# Swapping side chains in a minibinder for acylphosphatase

The target is a bacterial acylphosphatase.

Target sequence: MTEMNCVIVGNVQGVRYRDYVQAAAGELGLVGYVRNNPDGTVQVLAQGEPETLRAFVEYLHEGSVLSSVESVSVDWGTARNVLEDFSVKY

Starting binder: SLEGRMSPANRAFVQEIKRRMLELEKRVLEAAGRASRGNRREIMAAWRGVARSFKRGLRALMERLAQ

The predicted pose of the binder on its target:
């Protein structure tokens, strides 16, 4: 199973971005998690089919209604521990 | 910033609009979470359309209010 680790840069904290990401992952049937980093970025780990993960990157660029995404950095890999849901981490 | 160039009243008005839109998005995401997977896709697609239009409209409004 393919895994991607993303870092999202922009106005992405305090704008319900993590909730948006969880909803988009639920739409696509992906598992993983999303969290705020202390430096103001958002980190996403997602696991699923490569074509589905590529579609998810487009959702990450779109973002929540008040967010402003400047960049999405993606690091691809293989899932070592497959998760069971998609959670928001606080 | 555009907000920095606004009167205090106009800045408060813009902040209230933003607050209400965050609440609306929260409710949409909750409704999507309760829906079947196929209906969830439709709800999310519809909301993304609304959100894109809102982003454009809010920027245009803020530019006018900052003049």

All structures and binding effects described here are predicted by computation, not measured in a laboratory.

## Step 1

What does K55F do in the starting binder's second helix?

Result: The variant is predicted to bind far more weakly. Lysine hydrogen-bonds to the backbone of target E62 and S64 and rests against V65. A phenylalanine side chain cannot make those bonds, and no reliable bound arrangement emerges. The starting design remains the baseline, the best design so far and the one each swap is made in.

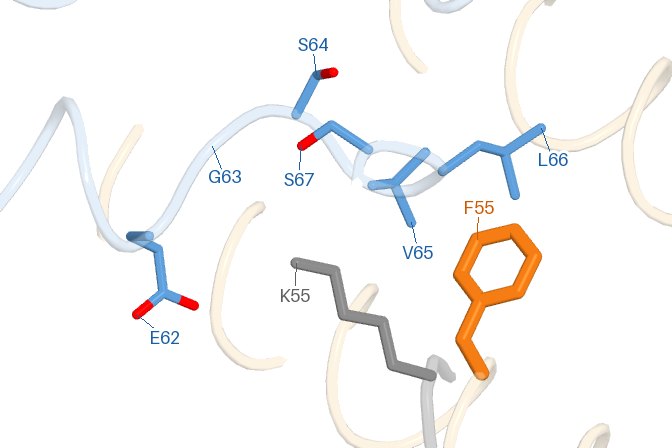
K55F laid onto the earlier design's pose, with the old side chain gray, the new one orange and target residues E62 to S67 blue. The close-ups each come from a single predicted structure, whose polar contacts are dashed; the text follows the consensus of the predictions, so the two can differ.

## Step 2

How does M44E, also in helix 2, fare?

Result: Predicted affinity is much lower, and the binder cannot be placed with confidence. Methionine lies against target A23, a nonpolar contact that probably suits a charged glutamate poorly.

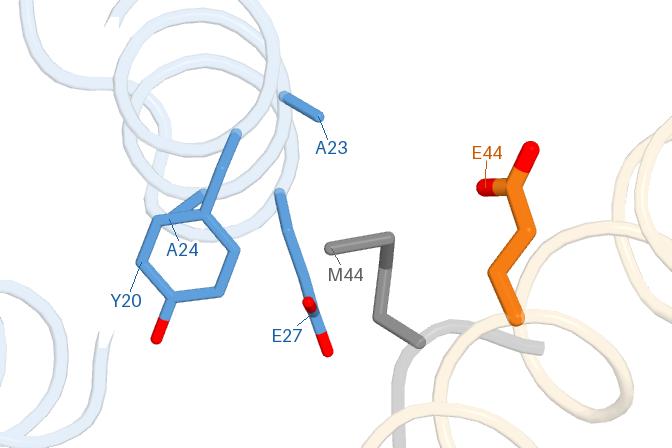
M44E with target Y20, A23, A24 and E27.

## Step 3

What follows from R52F in helix 2?

Result: The modelled interaction gets weaker. Arginine forms a salt bridge with target E62, whereas the uncharged ring finds no lasting partner.

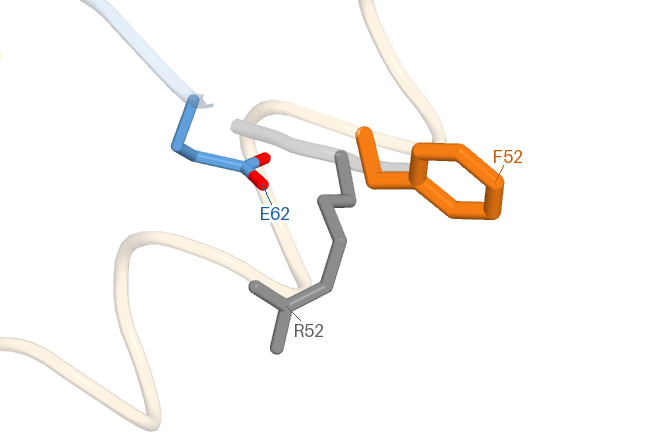
R52F beside target E62.

## Step 4

What happens when M21A shortens a side chain in helix 1?

Result: This design is predicted to bind more tightly and becomes the baseline. Methionine presses against target V65, while alanine only grazes V65 and L66. The contacts alone do not explain the gain, though methionine may crowd this loop.

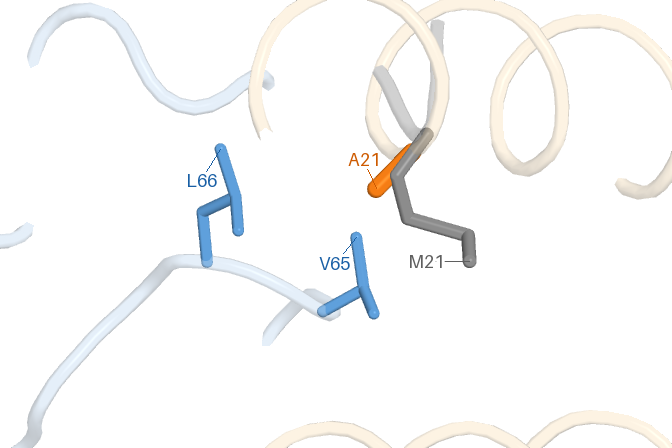
M21A with target V65 and L66.

## Step 5

And if A21G removes that side chain altogether?

Result: Predicted affinity is lower, so alanine stays. Glycine keeps only a faint contact with target V65. Its flexible backbone may also make the helix less stable.

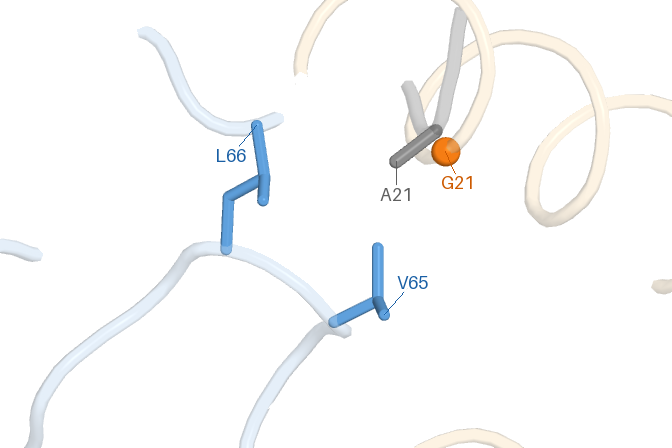
A21G near target V65 and L66.

## Step 6

How does K55S affect binding?

Result: The modelled interaction gets much weaker. Serine hydrogen-bonds to the backbone of target V65, but lysine's bonds to E62 and S64 are gone. The short side chain probably cannot reach them.

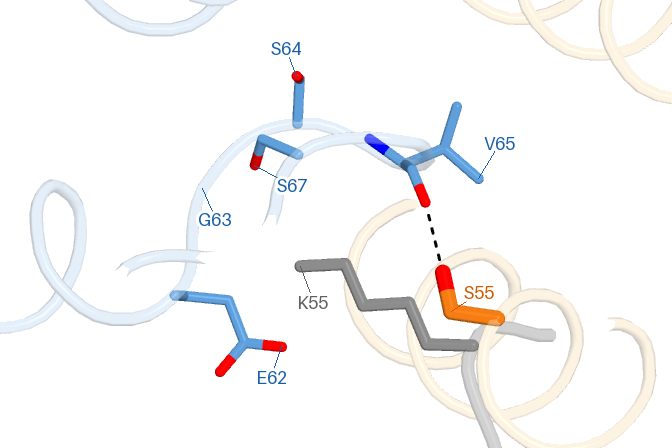
K55S with target E62 to V65 and S67.

## Step 7

What about K55I at the same position?

Result: This variant is predicted to bind far worse, with no dependable placement on the target. Isoleucine cannot supply lysine's hydrogen bonds. Taken with phenylalanine and serine, this suggests that the target loop's backbone oxygens favor a long, positively charged donor.

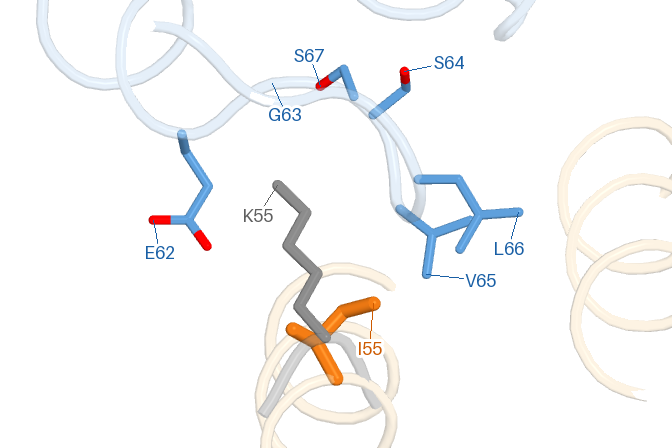
K55I alongside target E62 to S67.

## Step 8

What is the effect of E25S in helix 1?

Result: Predicted affinity is far lower. Glutamate fits against target S64 and V65 and hydrogen-bonds to the V65 backbone. Serine merely brushes V65, apparently too short to preserve that bond.

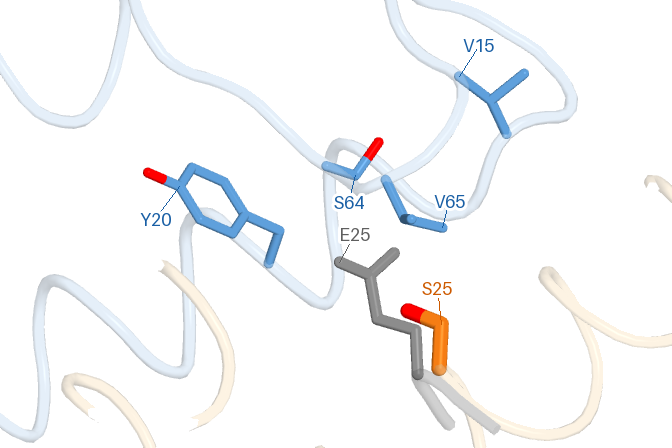
E25S with target V15, Y20, S64 and V65.

## Step 9

How does the binder respond to F54R in helix 2?

Result: It is predicted to bind much more weakly. Phenylalanine sits against target V65, which arginine hardly contacts. A charged group is likely a poor substitute for a hydrophobic ring next to valine.

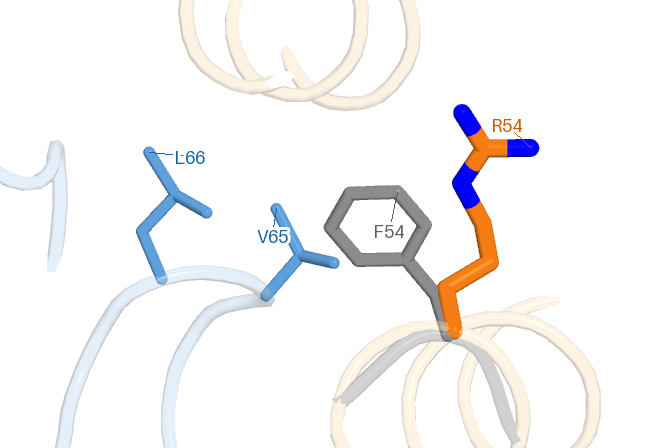
F54R near target V65 and L66.

## Step 10

What does K26N change in helix 1?

Result: The modelled interaction gets weaker. Lysine lies along target R16, while asparagine hydrogen-bonds to it, and binder K55 gains a bond to the backbone of target S67. These additions leave the decline unexplained, although exposed hydrogen bonds often gain little over bonds to water.

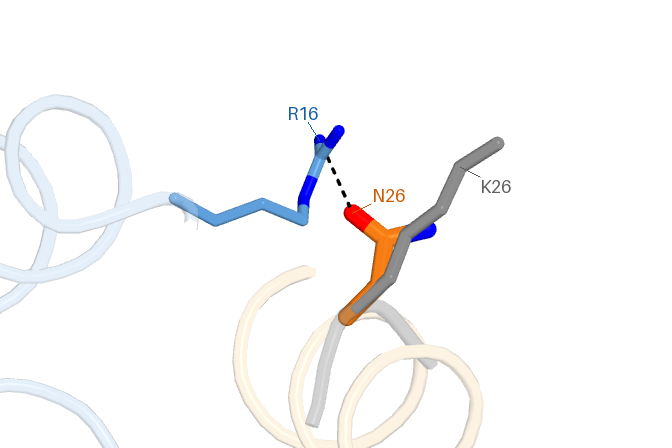
K26N beside target R16.

## Step 11

What if M44Y puts an aromatic ring in helix 2?

Result: The design is predicted to bind worse. Tyrosine keeps methionine's contact with target A23, hydrogen-bonds to its backbone and reaches E27. The contacts offer no clear cause, but a rigid ring may fit less comfortably than a flexible chain.

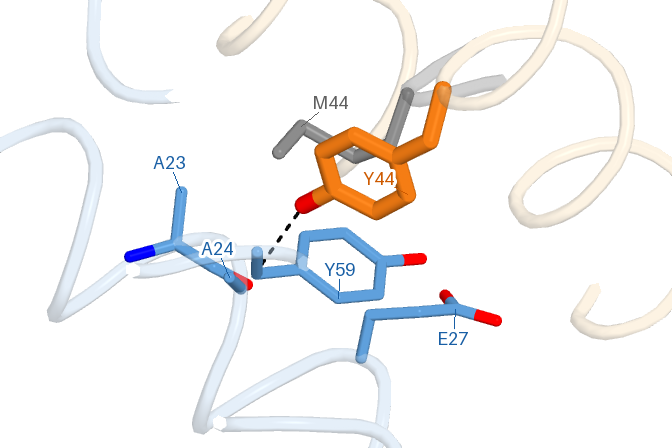
M44Y with target A23, A24, E27 and Y59.

## Step 12

Where does A21Q leave the design?

Result: Predicted affinity is much lower. Alanine skims target V65 and L66, and glutamine skims only V65. With methionine and glycine also behind alanine, the position seems to prefer a small, helix-friendly side chain.

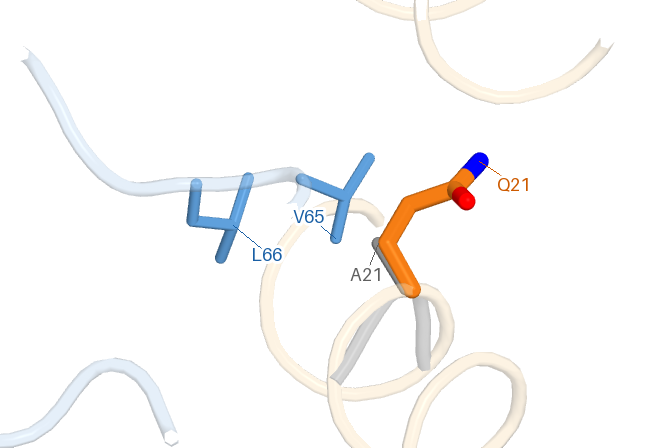
A21Q next to target V65 and L66.

## Step 13

How does K18I in helix 1 turn out?

Result: The variant is predicted to bind far more weakly, and its position on the target becomes uncertain. Lysine leans on target L66. Isoleucine could in principle do so too, so that contact does not account for the loss.

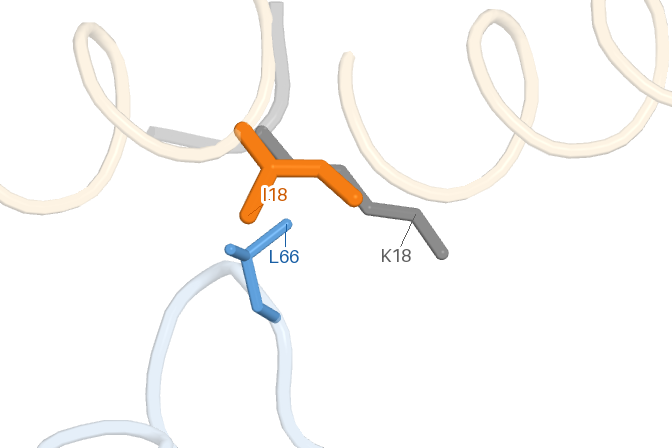
K18I beside target L66.

## Step 14

What happens with A51I in helix 2?

Result: The modelled interaction gets stronger, and the baseline is now M21A+A51I. Alanine meets only target V65, while isoleucine also reaches Y20, E62 and S64, probably filling spare room between the target's helices and loop. Nearby, binder R52 and F54 settle against target E62 and L66 respectively, and binder K55 adds a hydrogen bond to the backbone of target S67.

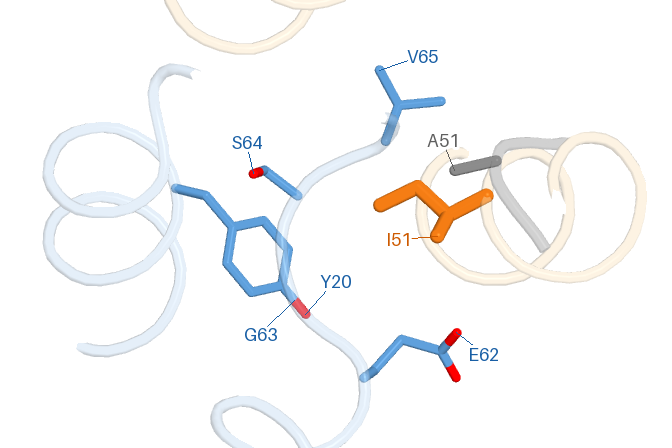
A51I with target Y20 and E62 to V65.

## Step 15

What does A45L do in the same helix?

Result: Predicted affinity is higher, so this swap joins the baseline. Alanine has no consistent target contact, and leucine just grazes target Y59. The benefit may be indirect, since binder A21, L29 and M44 now rest against target V65, A23 and Y59 respectively.

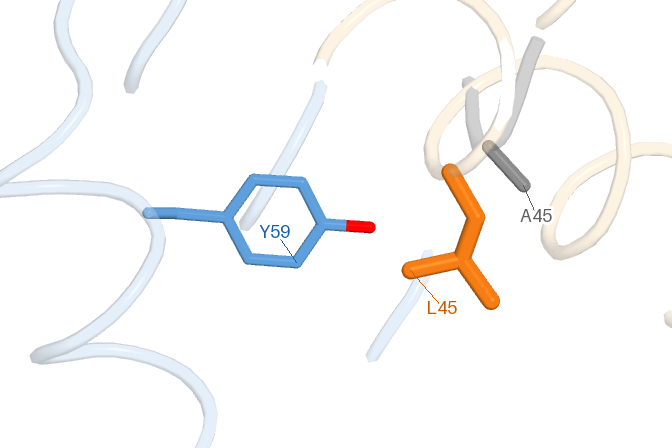
A45L near target Y59.

## Step 16

How does K26W compare with the baseline?

Result: Predicted affinity is essentially unchanged, and lysine is kept. Both side chains lie against target R16. Given the outcome with asparagine, offering R16 a broad surface may matter more than hydrogen-bonding to it.

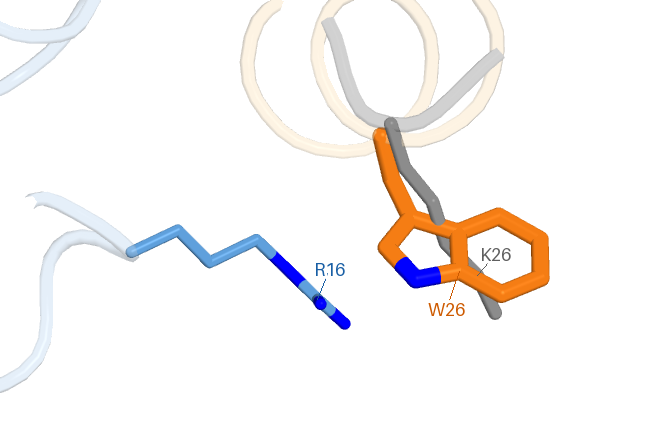
K26W beside target R16.

## Step 17

What comes of L22S in helix 1?

Result: The design is predicted to bind about as well as before, so leucine stays. Leucine contacts target R16 and L66, while serine keeps the L66 contact and hydrogen-bonds to R16. That bond may be offset by lost packing and by repulsion, as binder K26 now sits near the similarly charged target R16.

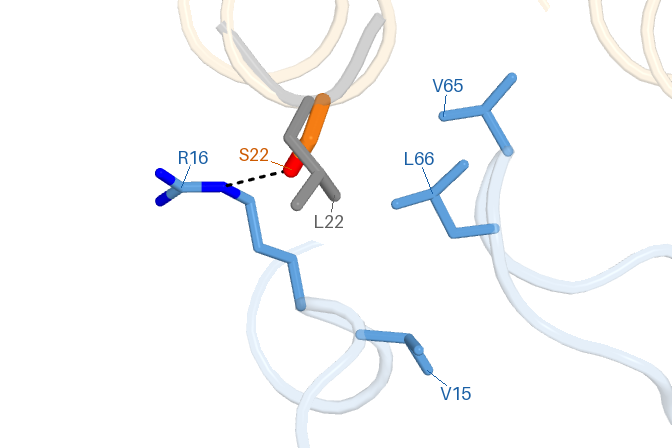
L22S with target V15, R16, V65 and L66.

## Step 18

What if M44L trades one nonpolar side chain for another?

Result: The modelled interaction gets weaker. In this baseline, methionine spans target A23, A24, E27 and Y59, but leucine retains only E27 and Y59. With glutamate and tyrosine also trailing, the site appears to favor a flexible, unbranched, nonpolar chain.

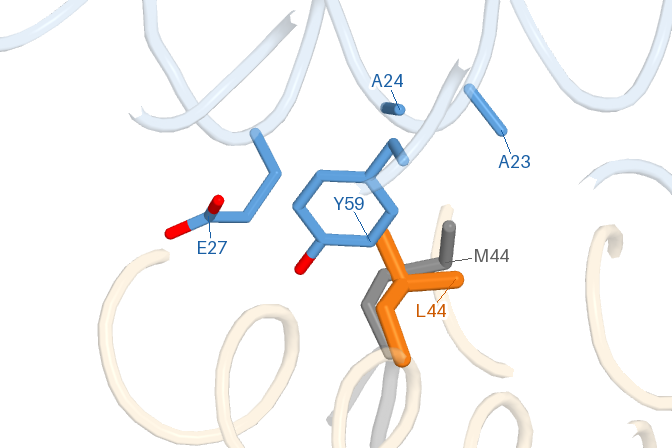
M44L with target A23, A24, E27 and Y59.

## Step 19

How does R52N fare?

Result: This variant is predicted to bind worse and is set aside. Arginine lies against target E62 and forms a salt bridge with it, whereas asparagine scarcely reaches it. As with phenylalanine, losing the charge pair is the likely cost.

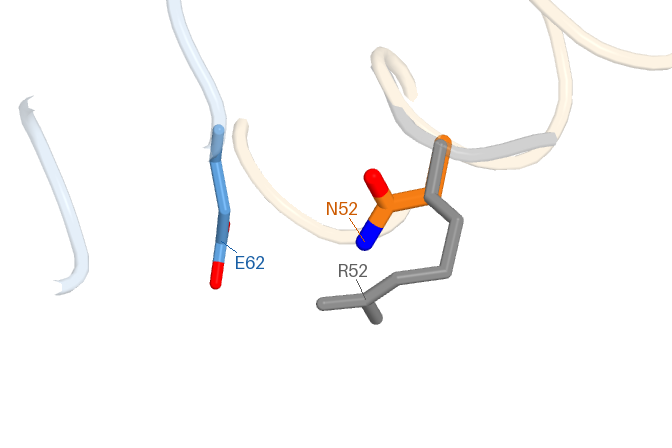
R52N beside target E62.

## The best design and what the target favors

The best design in the series is M21A+A45L+A51I. It has a confidently modelled interface and is predicted to bind far more tightly than the start.

Final binder: SLEGRMSPANRAFVQEIKRRALELEKRVLEAAGRASRGNRREIMLAWRGVIRSFKRGLRALMERLAQ

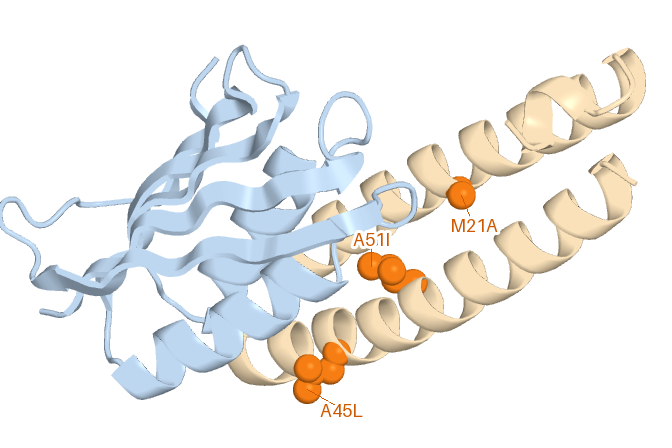
The whole final complex, with the target pale blue, the binder pale orange and the side chains from M21A+A45L+A51I as orange spheres.

The predictions favor a binder that surrounds target V65 with nonpolar surface while hydrogen-bonding to the nearby backbone. Binder W47, I51 and F54 supply that surface, with a small alanine preferred at position 21. Binder E25 and K55 supply the bonds, apparently helped by their length and charge.

Along the target's helices, the predictions favor flexible methionine at binder position 44, leucine at 45, and arginine at 52 to pair with target E62. Binder K18 is worth keeping, though the reason is unclear. Binder positions 22 and 26 allow some variation, accepting serine and tryptophan respectively.

The modelled outcomes argue against short or hydrophobic replacements for binder K55, serine at 25, glutamate at 44, arginine at 54, and either glycine or a long side chain at 21. They also caution against choosing a swap merely because it adds a hydrogen bond.